The target was a GCN5-related N-acetyltransferase from Actinomycetes.

Target sequence: MSQVIREAEESDLPGIVGFEIDIARISFGDEAITDPAVHEKRVRSSLGKAGEITLVAGQPGTEPLGWAWLSRRTNSLTGARYGNFRSLAVAEHPERAETGERLLDEVIARCRADGIDELVGKVHADNLAMRALYRKFDFEAVHLTMRKRLAP

Starting minibinder sequence: MTKLEKLLLKFDGKDITDDDAAEIMNAADDYDNEYGFSPRLYRLLRLAAFTNDKKLFRKVVKEFMAQ

Co-folded model of the target and the binder:
């Protein structure tokens, strides 16, 4: 089935909030913020606004199959414009790999059209599927956050 | 001072709208991309800002400035 990549709308918010909670759980486990209201406020503050790329995969009026969110930013040290890649998530379904690729293709195309030459983002070390997708699109690690637990 | 530090001082003890919270977290993302930012403090900052929790916000500011 063809994937439709489209602008996120108000009716998509429940699905988008679900994706944001899923990302949070991957990142923070039991400490994740799971209150839907917190995630909804964050997404609403950006939805449809200039400078924000907020896209979903799926037919209008149906549950989104994927979600991508990028903000256009300026690096305060260099003045360079860049894309801050906030979220990339895809629901479990047989075409999830293709959905993720289509979302990322569209985000990249829009950034190129805007004259943005660099995208930055974060992906949790345990999110193997998204890491593989980012590697396929030639994302490279620039900084690593490392943890050493010192408990006995 | 970075934009994040200015915003943290500006909003310490103040009401924070959802638009203010978004601006704060954009600055936190920029700071994280440039310098690194504790995942724990980032999570708490997001929570404090989007719930307008002044007590938690002040705690986050204190911990951030002490790093």
């Amino acid at each position: 089935m063809s994937q439709v990549i489209r602008e996120a709308e108000e009716s998509d918010l429940p699905g988008i909030v679900g994706f944001e909670i899923d990302i949070a759980r991957i990142s923070f486990g039991d400490e994740a913020i799971t209150d839907p209201a917190v995630h909804e406020k964050r997404v609403r503050s950006s939805l449809g606004k200039a400078g924000e790329i907020t896209l979903v995969a799926g037919q209008p009026g149906t549950e989104p199959l994927g979600w991508a969110w990028l903000s256009r930013r300026t690096n305060s040290l260099t003045g360079a414009r860049y894309g801050n890649f906030r979220s990339l998530a895809v629901a479990e379904h047989p075409e999830r790999a293709e959905t993720g690729e289509r979302l990322l293709d569209e985000v990249i195309a829009r950034c190129r059209a805007d004259g943005i030459d660099e995208l930055v983002g974060k992906v949790h070390a345990d999110n193997l599927a998204m890491r593989a997708l980012y590697r396929k699109f030639d994302f490279e690690a620039v900084h690593l956050t490392m943890r050493k637990r010192l408990a006995p | 001072m970075t934009k994040l530090e200015k915003l943290l001082l500006k909003f310490d003890g103040k009401d924070i709208t959802d638009d203010d919270a978004a601006e704060i977290m954009n600055a936190a993302d920029d700071y994280d991309n440039e310098y690194g930012f504790s995942p724990r403090l980032y999570r708490l900052l997001r929570l404090a800002a989007f719930t307008n929790d002044k007590k938690l916000f002040r705690k986050v500011v204190k911990e951030f400035m002490a790093q």

Nothing here was measured: every structure and every outcome is a computed prediction.

The first mutant combined N26->S and D30->Q in the binder's second helix. N26 had rested against target R73 and hydrogen-bonded to target R86, while D30 had formed a salt bridge with R73 and a hydrogen bond with target Y82. Predicted binding was greatly reduced, so the starting design remained the current lead. The model could not place the mutant reliably, which left no contacts to explain the result or to separate the two mutations.

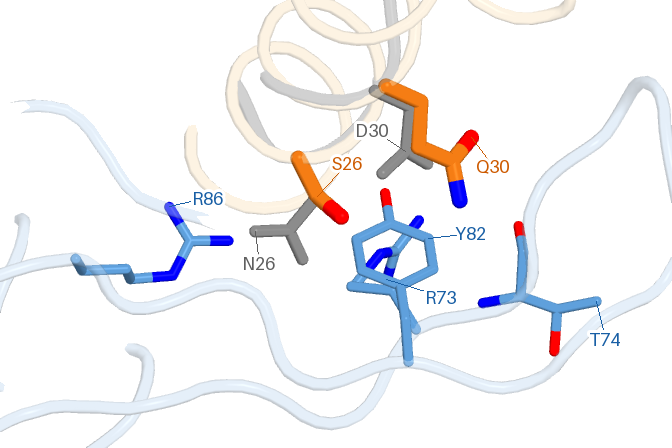
D30->Q and N26->S laid onto the earlier design's pose, with old side chains in gray, new ones in orange, and target R73, T74, Y82 and R86 in blue. Dashes in these pictures mark polar contacts in a single prediction; the discussion ignores those that don't recur across predictions.

The next mutant paired N26->S, at the position touching target R73 and R86, with R46->M in the third helix. R46 had lain against target R42, bringing two positive charges close together. This design was a better predicted binder and became the current lead. M46 kept the contact with R42, whereas S26 only grazed R73. Removing the repulsion while retaining a long side chain probably helped, although neither mutation was tested alone.

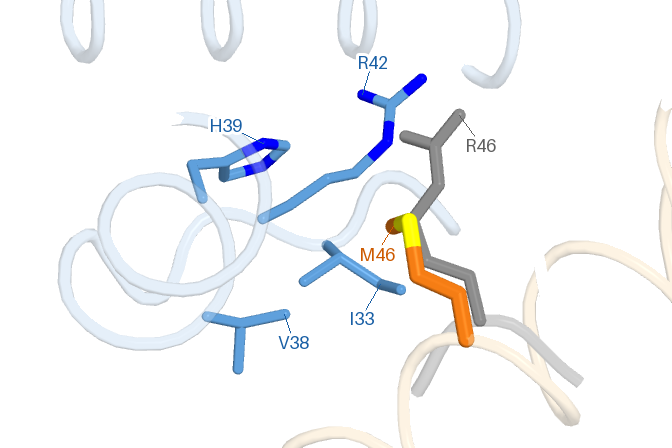
Binder R46->M beside target I33, V38, H39 and R42.

D19->E and E34->D changed the lengths of two acidic side chains in the second helix. D19 had lightly touched target K49, and E34 had lain along target N75, S76 and L77, hydrogen-bonding to both the backbone and side chain of S76. The mutant was inferior by the score. E19 had no lasting contact, while D34 bonded to N75 and S76 without reaching the S76 backbone. Binder S26 gained a hydrogen bond to target R73. Since charge was conserved, side-chain reach may have mattered.

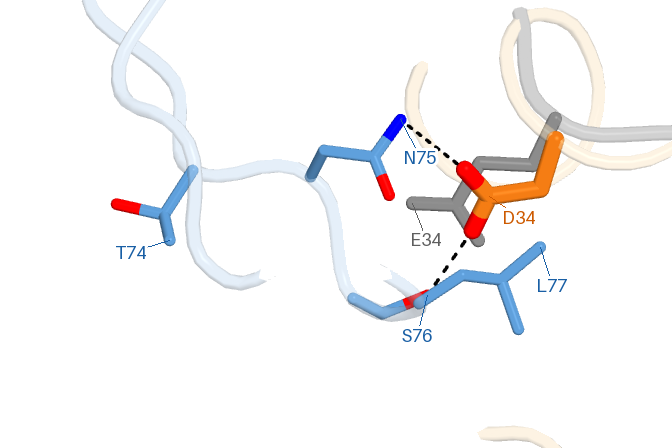
Binder E34->D with target T74, N75, S76 and L77.

In the same helix, A22->T replaced a residue that had brushed target S45, and D29->H replaced one that had formed a salt bridge with target R86. By the model, this mutant was far less likely to bind, and it had no dependable bound position. Mostly neutral histidine would be a weak substitute for an acid beside arginine, and the branched threonine may have suited the helix less well than alanine.

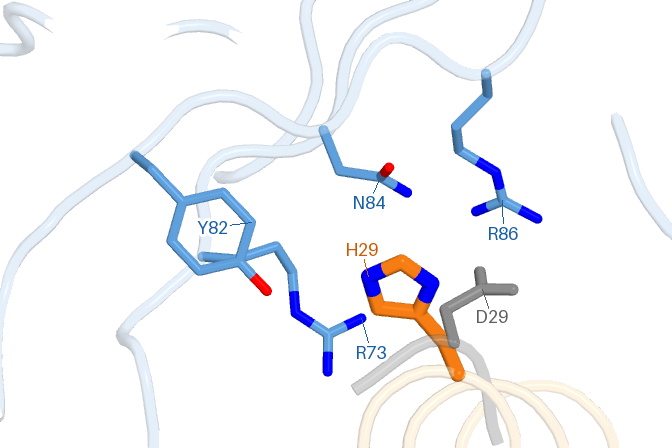
Binder D29->H near target R73, Y82, N84 and R86.

D18->R came together with L47->M. In the second helix, D18 had leaned on target K41; in the third, L47 had made glancing contact with target I33 and V38. The pair was predicted to be very damaging. No trustworthy complex emerged, but putting a positive charge next to a lysine offered a plausible cause.

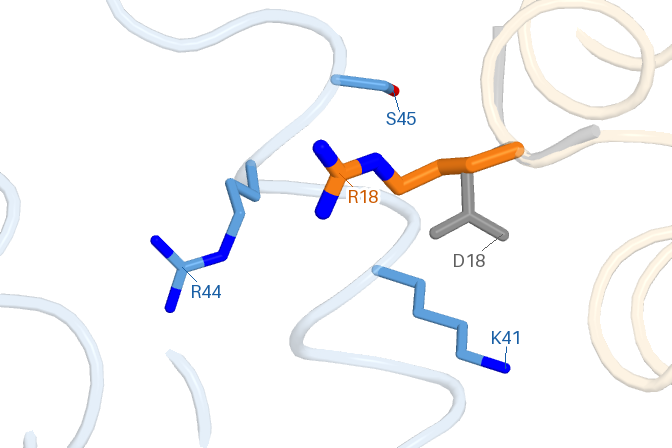
Binder D18->R near target K41, R44 and S45.

The following mutant carried S26->D and N33->S, both in the second helix. In the current lead, S26 had just reached target R73, and N33 had hydrogen-bonded to target Y82 and N84. Predicted binding was reduced. D26 made salt bridges with target R73 and R86, but S33 merely skimmed target N75, and binder E34 lost its bond to the backbone of target S76. The lost hydrogen bonds may have outweighed the new charge pairs.

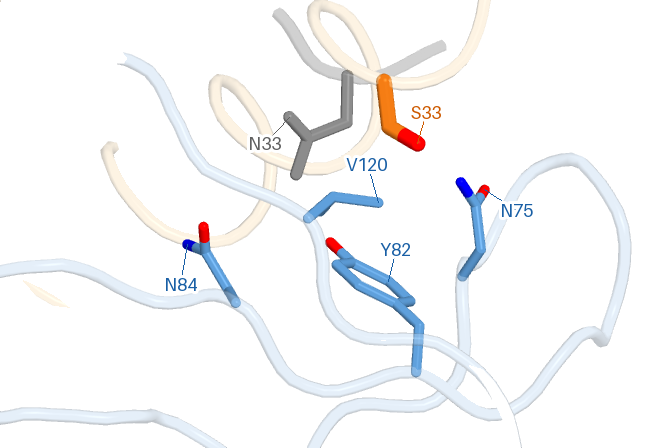
Binder N33->S among target N75, Y82, N84 and V120.

D30->N and M46->K altered the residues that had formed a salt bridge with target R73 and rested on target R42, respectively. The result was a much poorer predicted binder, whose placement on the target was uncertain. Lysine would restore a positive charge beside R42, so renewed repulsion was a reasonable inference, though the contribution of N30 remained unknown.

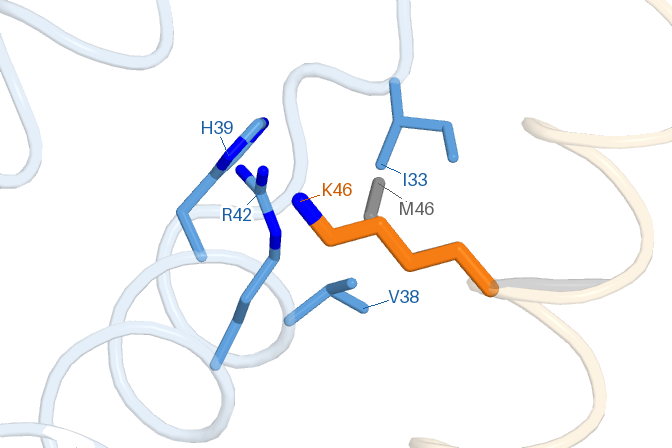
Binder M46->K laid onto the earlier design's pose, with target I33, V38, H39 and R42.

D30->L was then combined with P39->K. D30 had paired with target R73, and P39, early in the third helix, had sat against target F28. By the score, the mutant was far inferior. L30 contacted target Y82, while K39 kept the F28 contact and bonded to the backbone of target S27. Elsewhere, binder S26 gained a bond to R73 and binder E34 left target L77. Leucine may have suited its polar surroundings poorly, or losing proline may have altered the start of the helix.

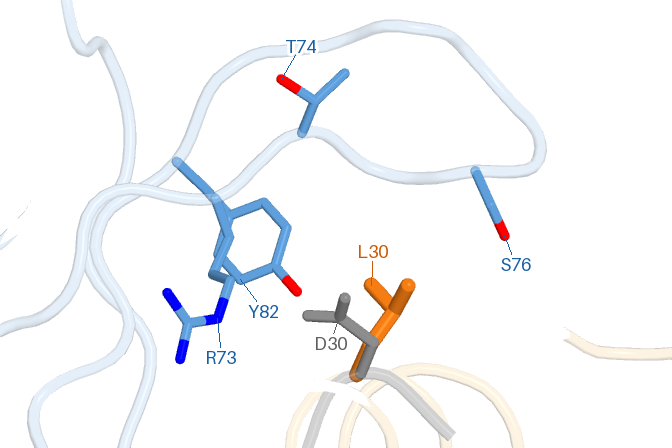
Binder D30->L with target R73, T74, S76 and Y82.

S26->N restored the starting residue where serine had grazed target R73, and M46->E put an acid where methionine had touched target R42. The model rated this mutant less likely to bind. N26 lay against R73 and E46 formed a salt bridge with R42. Binder T2, K3 and D29 also gained contacts, but binder E34 lost both hydrogen bonds to target S76. An attractive charge pair in one place apparently did not make up for changes elsewhere.

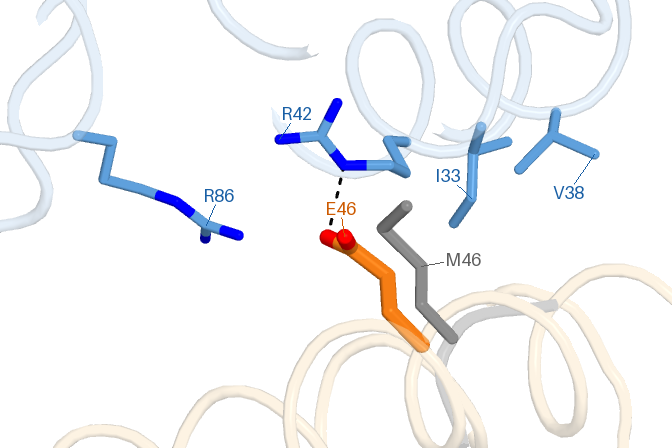
Binder M46->E beside target I33, V38, R42 and R86.

Late in the second helix, D32->H and E34->P replaced two acids. D32 had formed a salt bridge with target K122, and E34 had held the target stretch from N75 to L77. Predicted binding was sharply reduced. H32 only brushed target Y82, P34 had no stable contact, and binder N33 lost its bond to Y82, although binder S26 and M46 gained contacts. Losing both acids' interactions was the likely cost, perhaps compounded by proline, which lacks the backbone hydrogen a helix normally uses.

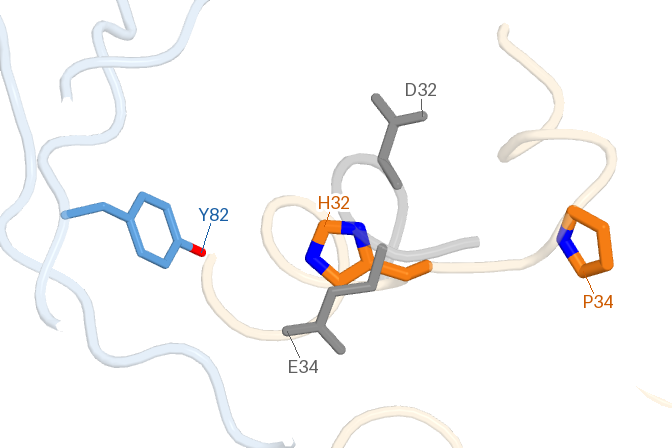
E34->P and D32->H near target Y82, with the old binder laid onto the new pose.

F11->W, in the first helix, was tried together with S26->N and M46->E. F11 had made no consistent target contact, while S26 had grazed target R73 and M46 had rested on target R42. This combination was predicted to be highly damaging. N26 again met R73, E46 again paired with R42, and W11 stayed clear of the target. Because the same mutant without W11 had suffered less, the bulky tryptophan probably added a penalty, perhaps within the binder's own fold.

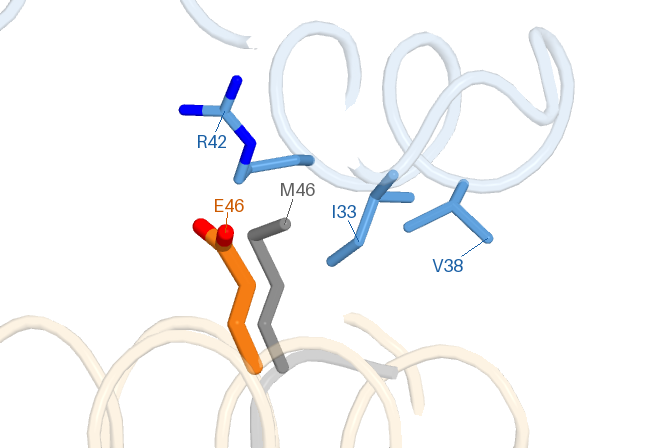
Binder M46->E with target I33, V38 and R42.

Next came A22->G and D30->Q, where alanine had lightly touched target S45 and aspartate had paired with target R73. The mutant was superior by the score and became the current lead. G22 still skimmed S45, and Q30 hydrogen-bonded to the backbone of target T74. Binder S26 gained a bond to R73 and binder M46 reached target I33, while binder E34 lost contact with target L77.

Glutamine's length may have let a backbone bond replace the salt bridge. Yet S26 and Q30 had fared badly in the first mutant, which differed only in having A22 and R46. The same residues could thus belong to a favored or a disfavored design, depending on their neighbors.

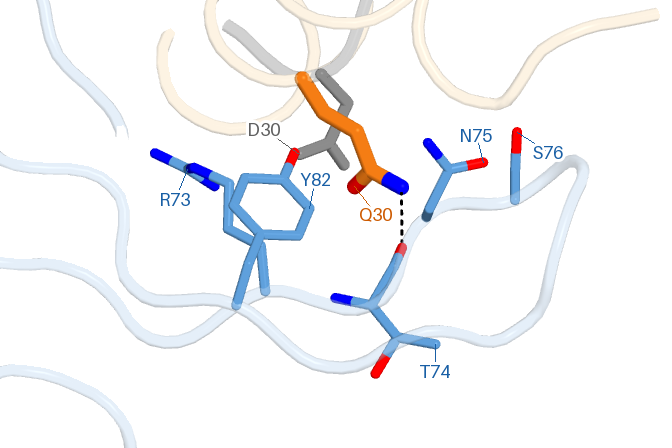
Binder D30->Q with target R73, T74, N75, S76 and Y82.

D20->I, L47->E and R58->S fell in the second, third and fourth helices. Neither D20 nor R58 had held a target contact, and L47 had only brushed target I33 and V38. Predicted binding was improved, and all three were carried forward in the current lead. I20 and S58 remained off the interface, and E47 scarcely reached I33. Binder D18, however, gained a salt bridge with target K41, and binder D32 settled against target K122. The mutated residues' own contacts did not explain the gain, which may have been indirect.

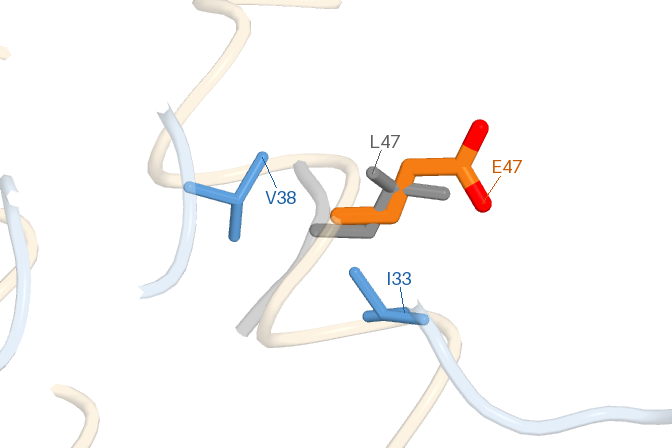
Binder L47->E near target I33 and V38.

D18->E and S26->A were made on this new background. D18 had formed the salt bridge with target K41, and S26 had by now been hydrogen-bonded to target R73 and R86. The mutant was much less likely to bind, by the model. E18 lay against target K41, R44 and S45 without a salt bridge, and A26 hardly touched R73. Binder D29 traded its salt bridge to target R42 for one to R73, among other shifts. These modest chemical changes seemed to have rearranged a whole polar network.

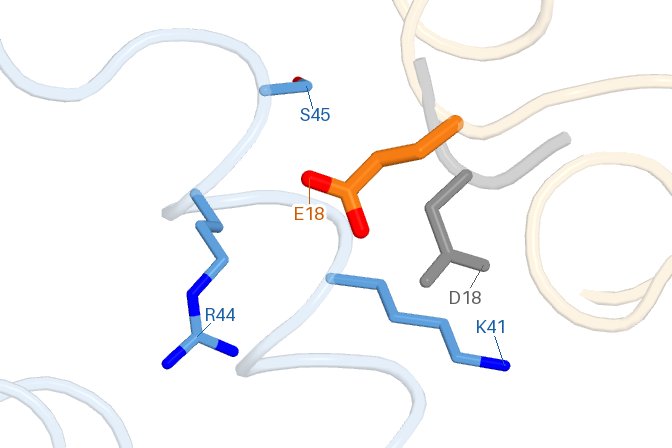
Binder D18->E beside target K41, R44 and S45.

Another mutant joined D18->Q, at the partner of target K41, with R43->K in the third helix. R43 had lain across target F28, E31 and I33, making both a salt bridge and a backbone hydrogen bond with E31. It was a far poorer predicted binder, and the model found no convincing arrangement for it. Glutamine could not supply D18's charge, and lysine lacks arginine's flat, multiply hydrogen-bonding head, so either loss could have been responsible.

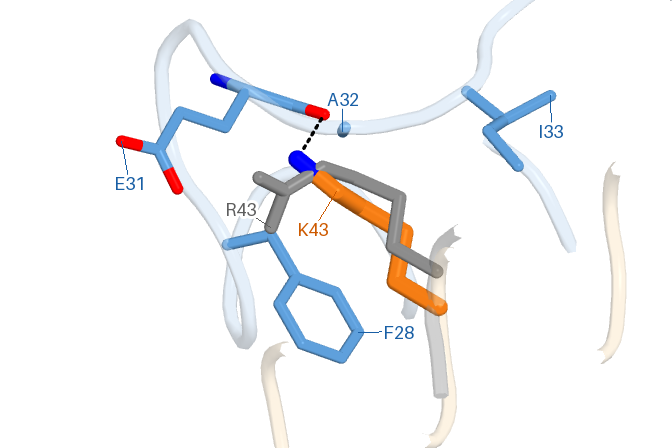
Binder R43->K with target F28, E31, A32 and I33.

M25->Q and S26->E changed neighbors in the second helix. M25 had made faint contact with target R42 and R86, while S26 had bonded to target R73 and R86. The mutant proved markedly inferior by the score. Q25 hydrogen-bonded to target R42 and S45, but E26 lost serine's bonds and approached the like charge of target E52. Salt bridges from binder D19 to target K49 and from binder D29 to R42 also disappeared. The longer acid may have met repulsion even within this arginine-rich patch.

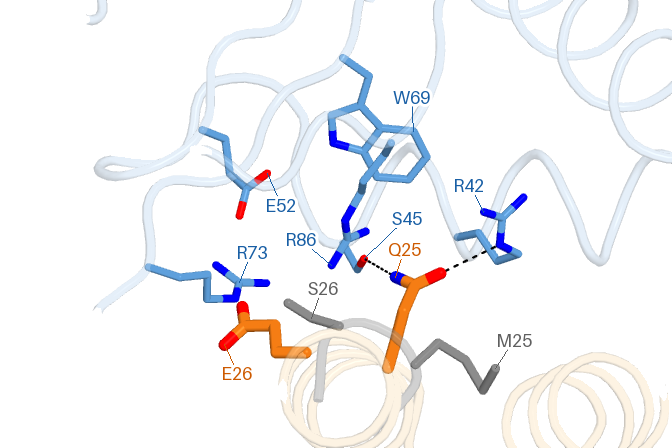
Binder M25->Q and S26->E among target R42, S45, E52, W69, R73 and R86.

In the third helix, F50->Y was paired with T51->K. F50 had nestled against target V38, K41 and R42, with its backbone bonded to K41, whereas T51 had no regular partner. Predicted binding was strongly reduced. Y50 kept the same contacts, and K51 added a salt bridge with target D35 and a contact with V38. These contacts did not account for the decline.

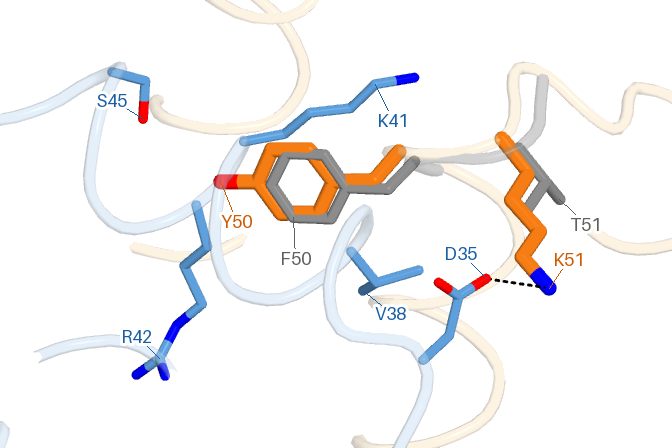
Binder F50->Y and T51->K with target D35, V38, K41, R42 and S45.

E34->S was combined with E47->V. E34 had touched target N75 and hydrogen-bonded to target S76 and Y82, while E47 had only grazed target I33. The two mutations were predicted to be severely damaging, and no reliable bound structure resulted. Serine was probably too short to reproduce glutamate's bonds, in keeping with the other replacements at position 34, though valine may have contributed.

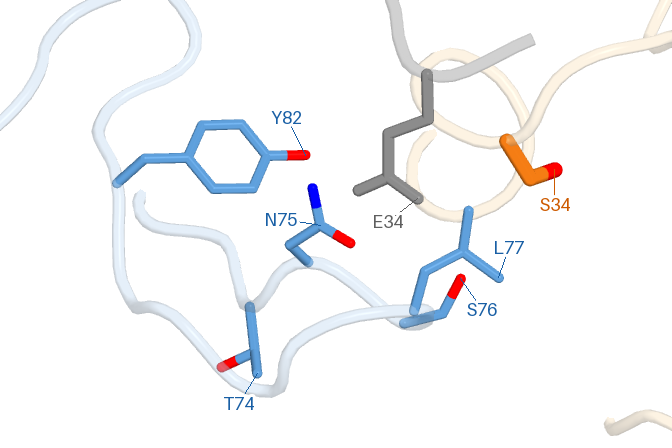
Binder E34->S near target T74, N75, S76, L77 and Y82.

The best design overall was the lead that had accumulated N26->S and R46->M, then A22->G and D30->Q, and then D20->I, L47->E and R58->S. It was a far better predicted binder than the starting design, and its interface was modelled with confidence.

Final sequence: MTKLEKLLLKFDGKDITDDIAGEIMSAADQYDNEYGFSPRLYRLLMEAAFTNDKKLFSKVVKEFMAQ

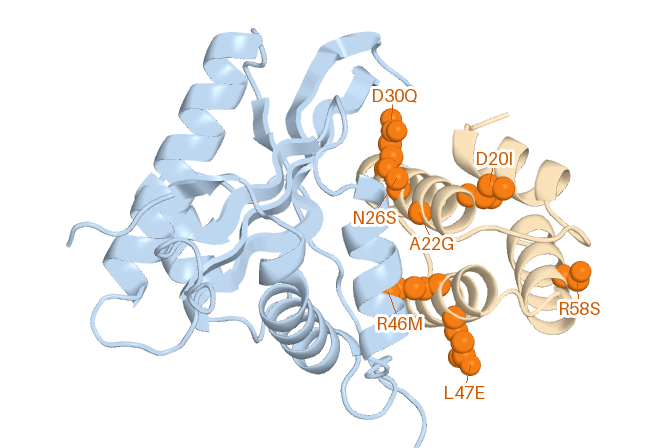
The whole final complex, with the target in pale blue, the binder in pale orange, and side chains that differ from the start as orange spheres.

The predictions favored an acidic, polar second helix facing the target's basic residues. Aspartates at binder positions 18, 19 and 32 paired with target K41, K49 and K122, respectively, and binder D29 paired with target R42 and R86. A small hydrogen-bonding serine at 26 suited target R73 and R86. Glutamine at 30 reached the backbone of target T74 in a design that also had G22 and M46, and a full-length glutamate at 34 bonded to target S76 and Y82, with binder Y35 resting on target L77.

On the third helix, the predictions favored nonpolar contacts around a well-placed arginine. Binder P39 met target F28, binder R43 engaged target E31, and the uncharged M46 and aromatic F50 covered the target surface around I33, V38, K41 and R42.

Because mutations came in groups, the cautions for single positions remained inferences. The predictions favored avoiding positive charge at 18 or 46, an acid at 26, extra bulk at 11, shorter side chains at 33 or 34, and the Y50 and K51 combination. They also favored preserving existing hydrogen bonds and side-chain reach, including those of D18 and R43, over adding new salt bridges.